Q: The target is a nucleotidyltransferase: MSLDITSLKSAIEQLQDALVIYESELARNNPHLQKHLRGASIQAFEFTYELSFKMIRRSLETFFQIDVANMTFNRIIREAYAHQIIGSELLVWQEYRKNRTITSHTYSEKNAQKVFEGTSDFLTEAKYLLSRLQELNKYD

The starting minibinder is: SVREALRRAEAGEGGPSALEITAALVRRYIAEIASLEDSEYREAWMAHARELLGIVEDLIEEAAQ

Here is the predicted structure of the unmutated complex.
Amino acid sequence: MSLDITSLKSAIEQLQDALVIYESELARNNPHLQKHLRGASIQAFEFTYELSFKMIRRSLETFFQIDVANMTFNRIIREAYAHQIIGSELLVWQEYRKNRTITSHTYSEKNAQKVFEGTSDFLTEAKYLLSRLQELNKYD
Amino acid sequence: SVREALRRAEAGEGGPSALEITAALVRRYIAEIASLEDSEYREAWMAHARELLGIVEDLIEEAAQ
Repeated sequence: MSLDITSLKSAIEQLQDALVIYESELARNNPHLQKHLRGASIQAFEFTYELSFKMIRRSLETFFQIDVANMTFNRIIREAYAHQIIGSELLVWQEYRKNRTITSHTYSEKNAQKVFEGTSDFLTEAKYLLSRLQELNKYD
Repeated sequence: SVREALRRAEAGEGGPSALEITAALVRRYIAEIASLEDSEYREAWMAHARELLGIVEDLIEEAAQ
């Protein structure tokens, strides 16, 4: 049985594209546009984070026969790391989760900038996850 | 890729402009946001995405003058 990873792949592409445009000459020359591109990057991070965590849970169930229904976030991440589904350890994933929580109630420039600064590292992590899921799908 | 498309546009090598590339990205974001189940998040994010599209479209119109 394989996982449908199409939505995760699309979310990763959107996060990557938003960051590329944010860094462009167009964005640097148009600060109002760049601020909204930061918002788009934060939104793409939200999509990608939610899909990533969903895929982590599904991959543990599908490929490793681990029942995650009653596991805490911390246990799920530790299991995923032990099975090389993700590349970063619990402390890093706790920061991603914290950033995701901030985006639900963000009213300040400081909070938006903090979340934004973490999105590039999360993109790297999500790409690692996608690559691992593609590999696991091949051997199922 | 968006990176290559932006490089070409900023180098004047033809194809869509950087603004047109950005508009296409934002339209794709709007489509993805529309699929969200959480209506409170969806509504807030849609409003932001539509505002971003408006900014980009205004810049496109200004560039055409």

Where do they meet?

A: The binder's three helices lie across a mostly helical site. Helices 1 and 2 cover the target's stretch from S10 to L26, while helix 3 runs from target H32 to F47. All structures and binding outcomes here are computed, not measured.

Q: What does L6->A + L19->F + E32->D + L52->V do?

A: Computed binding goes down sharply. Originally, binder L6 in helix 1 touches target V20 and I21, L19 and E32 in helix 2 meet target L26 and S10, and L52 in helix 3 rests on target H36. The variant has no reliable pose, and no single substitution can be blamed.

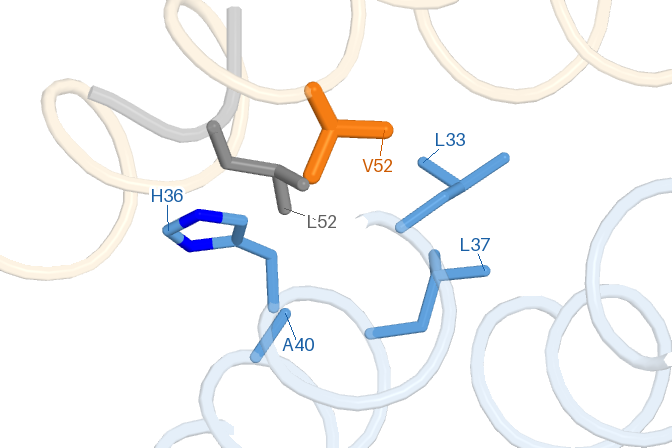
L52->V beside target L33, H36, L37 and A40, with the old side chain gray, the new orange and target residues blue. Only one of the repeated predictions is pictured each time, with dashes for its possible hydrogen bonds; the text goes by what most predictions agree on, which may be fewer bonds.

Q: And the binder's I21->L, in helix 2?

A: Predicted affinity holds level. The isoleucine only grazes the target's own I21, and leucine makes no lasting contact, suggesting a peripheral position.

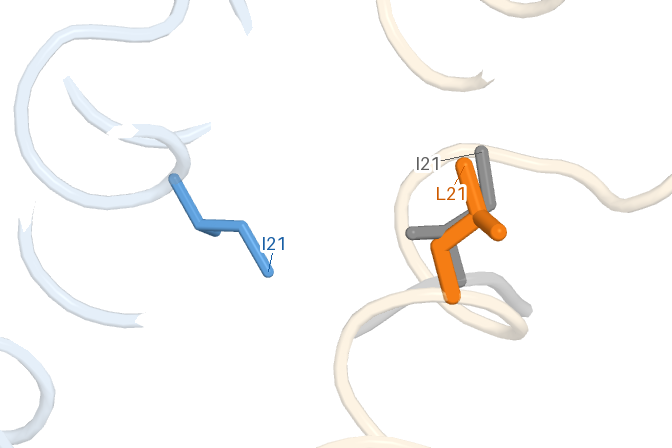
Binder I21->L near target I21.

Q: What about L25->K, in the same helix?

A: It is predicted to destabilize the complex. Leucine lies against target D17 and I21, whereas the lysine variant cannot be placed reliably. A charge may be costly to bury here, even near an aspartate.

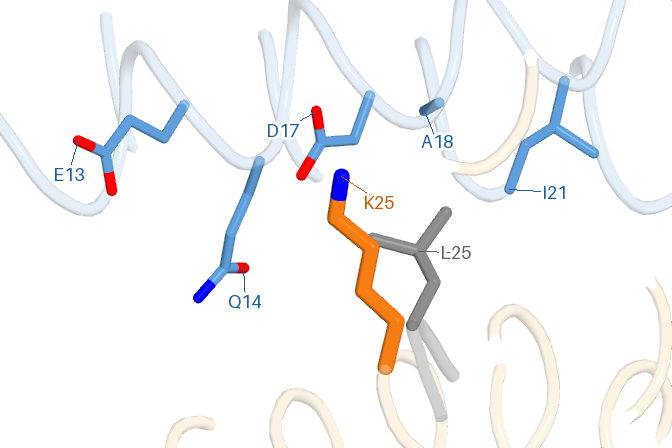
L25->K laid onto the earlier pose, with target E13, Q14, D17, A18 and I21.

Q: L59->F, in helix 3?

A: Computed binding is essentially unchanged, so the start remains the best design so far. Phenylalanine settles against target N30 and L33, which leucine only brushes, but binder H48 loses its packing with target H36.

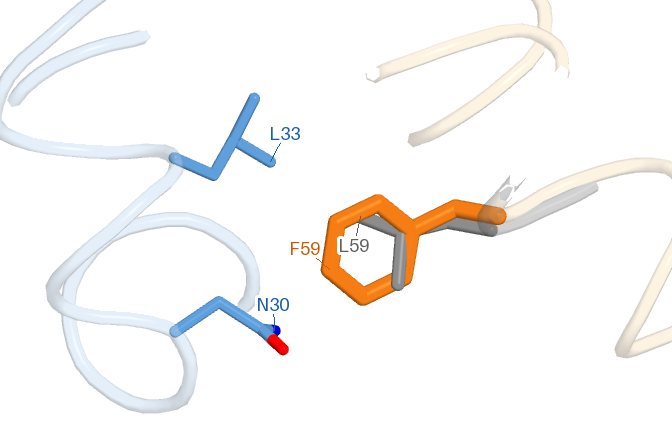
L59->F with target N30 and L33.

Q: How does L25->F fare?

A: Predicted affinity rises greatly, making this the best design so far. The ring keeps leucine's contacts with target D17 and I21 and adds Q14 and A18, probably because its broad face covers more of that helix. Elsewhere, binder H48 gains a hydrogen bond to target Q43.

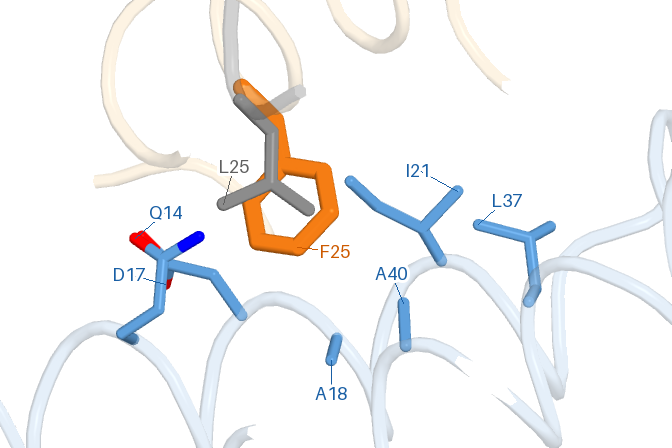
L25->F among target Q14, D17, A18, I21, L37 and A40.

Q: And L59->Q on that design?

A: It gives a predicted loss and is dropped. Glutamine trades nonpolar contact with target L33 for a hydrogen bond to N30, and binder I55 also loses target L33. Whether that trade causes the loss is uncertain.

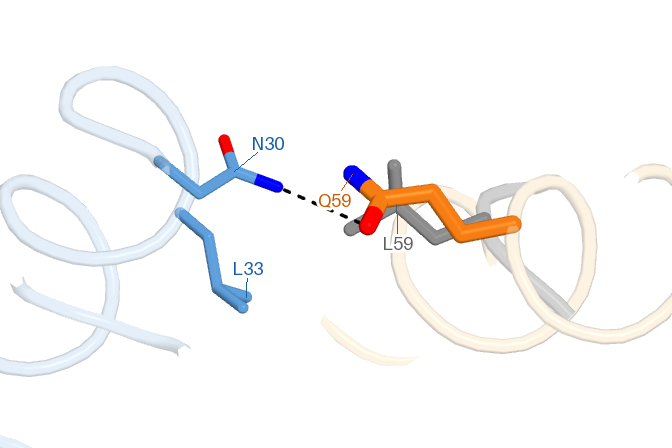
L59->Q beside target N30 and L33.

Q: What happens with Y29->R, in helix 2?

A: Computed binding goes up, and R29 is carried forward. Like tyrosine, the long, polar arginine touches target Q14 and hydrogen-bonds to Q43, though it gives up A40. The benefit may be indirect: binder E32 gains a hydrogen bond to target S10, while binder H48 switches its bond from target Q43 to the H36 backbone.

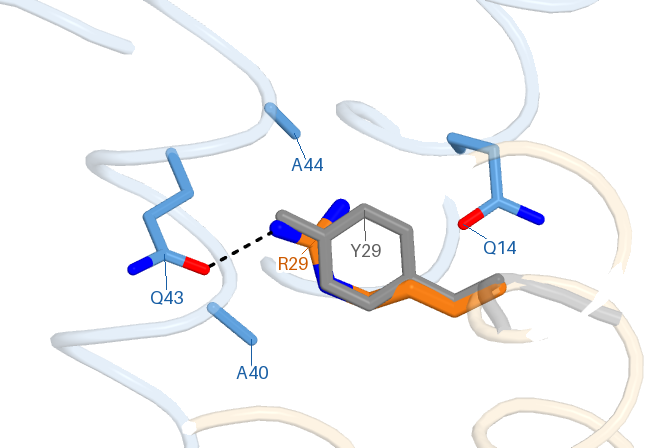
Y29->R with target Q14, A40, Q43 and A44.

Q: R28->M + Y41->L + E51->P + L59->F?

A: This is expected to be a much weaker binder. In helix 2, methionine removes the salt bridge to target D17. In helix 3, proline loses the hydrogen bond to target H36 and may distort the backbone, L41 finds no steady partner, and F59 retains only target L33. Their separate costs are unknown.

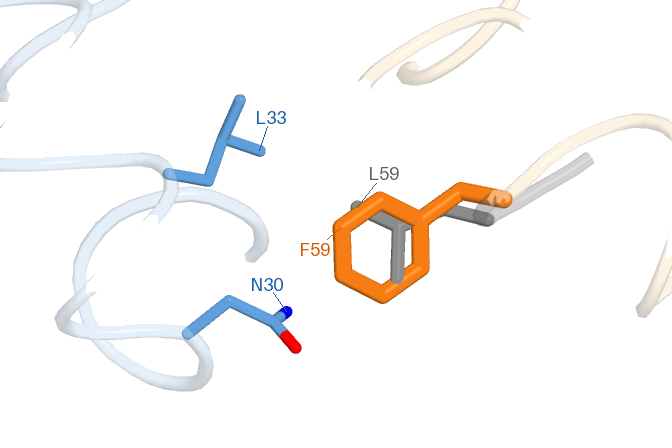
The L59->F substitution near target N30 and L33.

Q: What about F25->I?

A: Predicted affinity falls steeply. Isoleucine still touches target D17 and I21 but misses Q14 and A18. Being hydrophobic is apparently insufficient without the ring's reach.

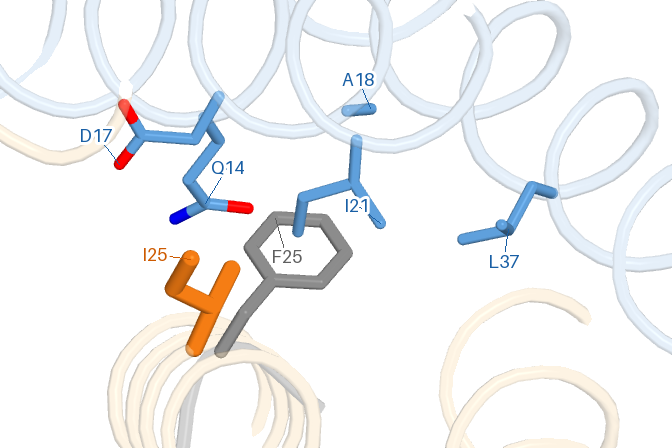
F25->I facing target Q14, D17, A18, I21 and L37.

Q: And E32->V, in helix 2?

A: There is no clear predicted change, so it is not kept. Valine replaces a hydrogen bond to target S10 with packing against Q14, perhaps an even exchange.

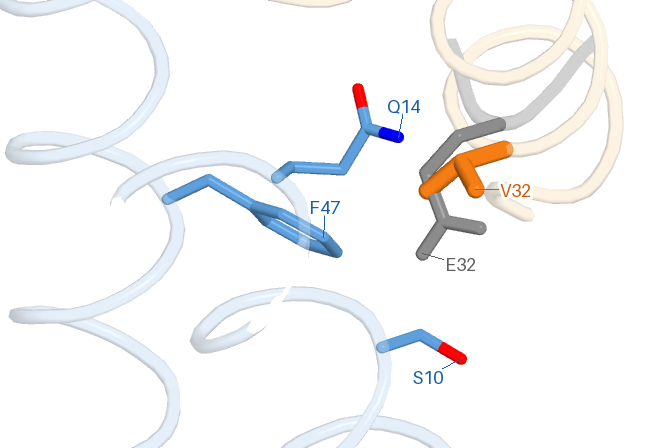
E32->V with target S10, Q14 and F47.

Q: How about F25->N?

A: Computed binding goes down. Of the ring's partners, the small, polar asparagine keeps only target I21, again suggesting that coverage matters. The contacts don't clearly explain why it costs less than isoleucine.

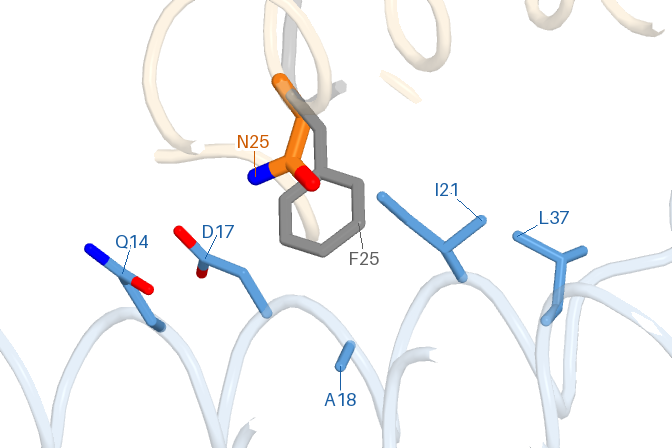
F25->N amid target Q14, D17, A18, I21 and L37.

Q: Y41->H, early in helix 3?

A: Predicted affinity stays about the same, and tyrosine remains. Histidine hydrogen-bonds to target R100, which tyrosine hardly reaches, but binder E32 loses its bond to target S10.

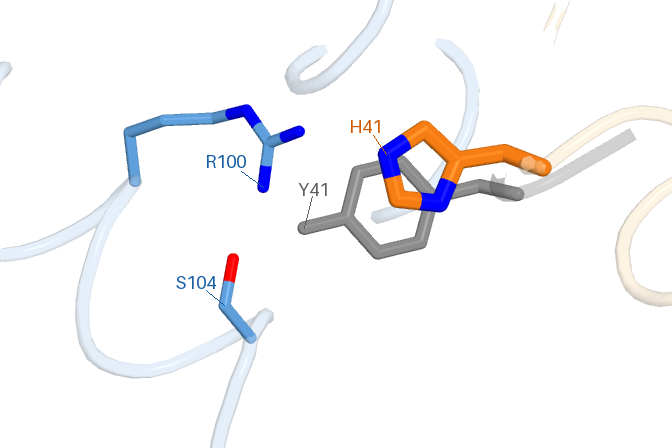
Y41->H near target R100 and S104.

Q: What does L6->Q + E32->K + E51->K + L59->V do?

A: The set is predicted to destabilize the complex. Binder Q6 hydrogen-bonds to target S24 but leaves the nonpolar V20 and I21. The lysines lose the glutamates' hydrogen bonds to target S10 and H36, and the shorter V59 misses target L33. Any of these could contribute.

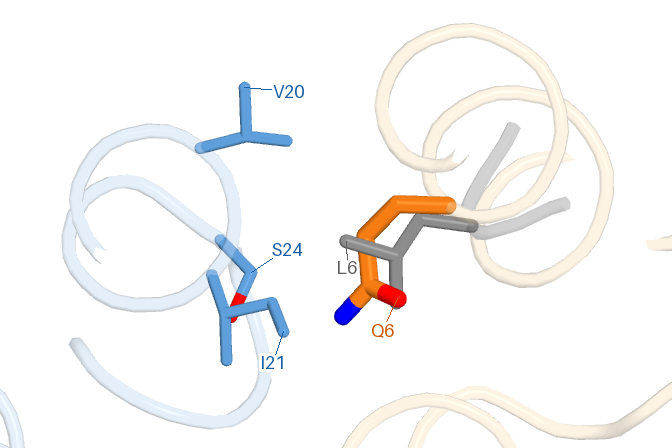
L6->Q with target V20, I21 and S24.

Q: And E32->H + L36->I + Y41->D + E61->A?

A: Together they bring a predicted gain and become the best design so far. Binder H32 exchanges a hydrogen bond to target S10 for packing against S10, Q14 and F47. Binder D41 forms a salt bridge with target R100, despite the nearby negative charge of target E46. Loop residue I36 keeps contact with target F47, and position 61 in helix 3 stays off the interface. The new packing and charge pairing plausibly help, but neither is isolated.

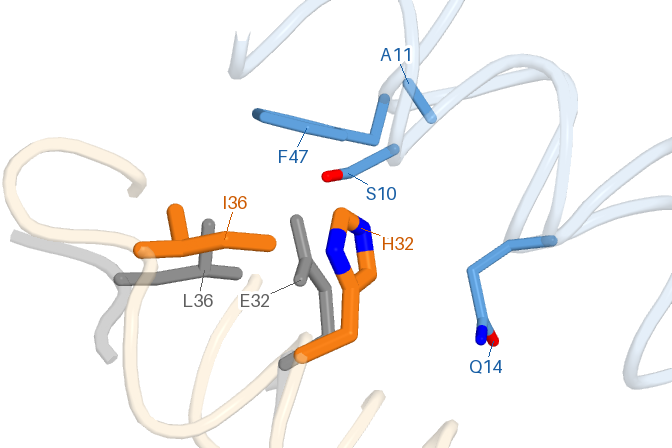
E32->H + L36->I beside target S10, A11, Q14 and F47.

Q: L59->M?

A: Computed binding hardly moves, so leucine stays. Flexible methionine reaches target N30 as well as L33, while binder I55 loses that leucine, possibly cancelling any benefit.

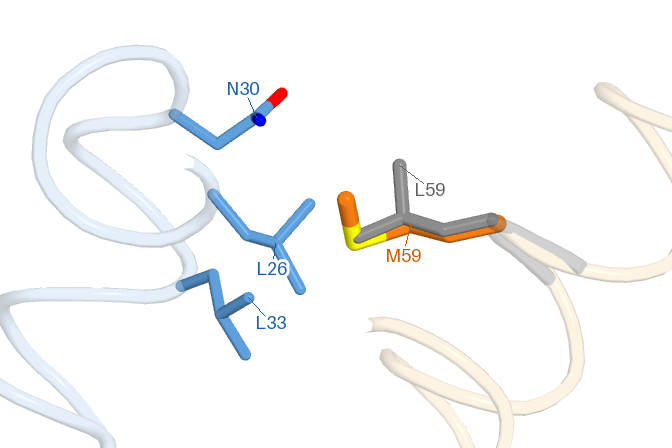
L59->M with target L26, N30 and L33.

Q: What about T22->V + F25->P + W45->Q + L59->Y?

A: The predicted loss is large, and the binder shifts position. Proline loses all the ring's contacts and may disrupt helix 2. In helix 3, replacing tryptophan gives up target Q43 and E46, with glutamine instead hydrogen-bonding to target S7, S10, A11 and Q14. Binder V22 still touches target I21, and Y59 meets target N30 and L33. The new polar bonds apparently cannot offset the combined damage.

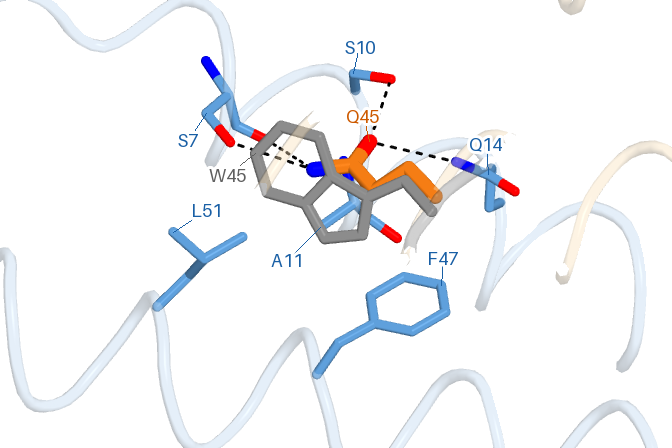
W45->Q, with the old binder laid onto the new pose, near target S7, S10, A11, Q14, F47 and L51.

Q: And L59->N?

A: Predicted affinity is little changed, and the substitution is not kept. Asparagine swaps contact with target L33 for a hydrogen bond to N30. Glutamine makes the same swap in an earlier design at a predicted loss, so these contacts alone don't explain the difference.

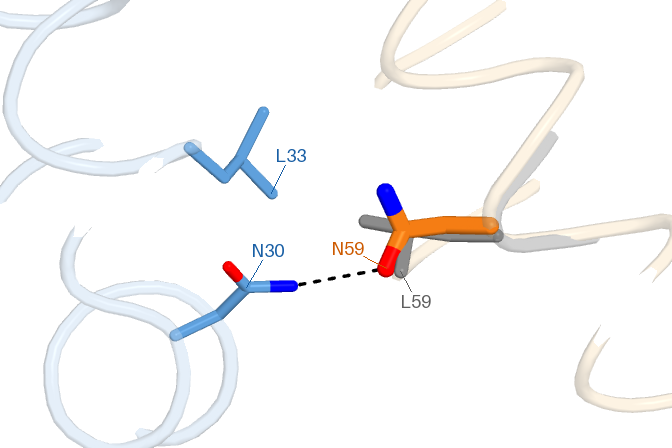
L59->N beside target N30 and L33.

Q: Which design is best overall?

A: The one carrying L25->F + Y29->R + E32->H + L36->I + Y41->D + E61->A, expected to be a far stronger binder than the start: SVREALRRAEAGEGGPSALEITAAFVRRRIAHIASIEDSEDREAWMAHARELLGIVEDLIAEAAQ

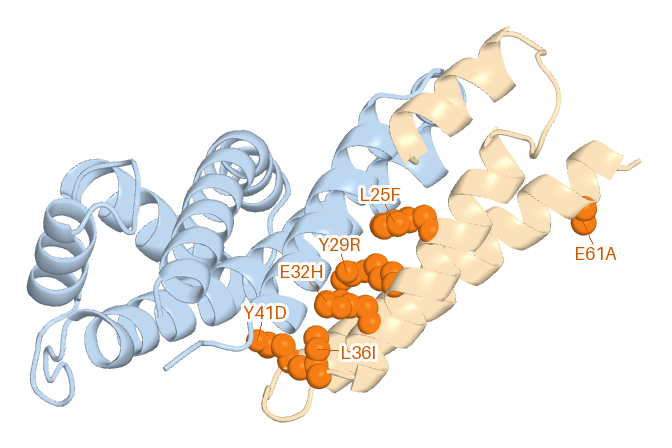
The final complex, with the target pale blue, the binder pale orange and side chains that differ from the start as orange spheres.

Q: What does this target want from a binder?

A: The predictions most clearly favor a broad aromatic side chain at binder position 25, against target Q14, D17, A18 and I21, and they prefer arginine to tyrosine at 29. As part of a group, they favor histidine at 32 and isoleucine at 36 near target F47, with aspartate at 41 facing target R100.

The best design also retains binder L6 on target V20 and I21, R28 paired with target D17, W45 on target Q43, E46 and F47, and H48, E51 and I55 around target H36, though none is tested alone. Binder position 59 tolerates several side chains without a predicted gain.

The predictions argue against smaller or charged residues at 25 and glutamine at 59. More tentatively, they disfavor prolines in the interface helices and combinations that strip away nonpolar contacts.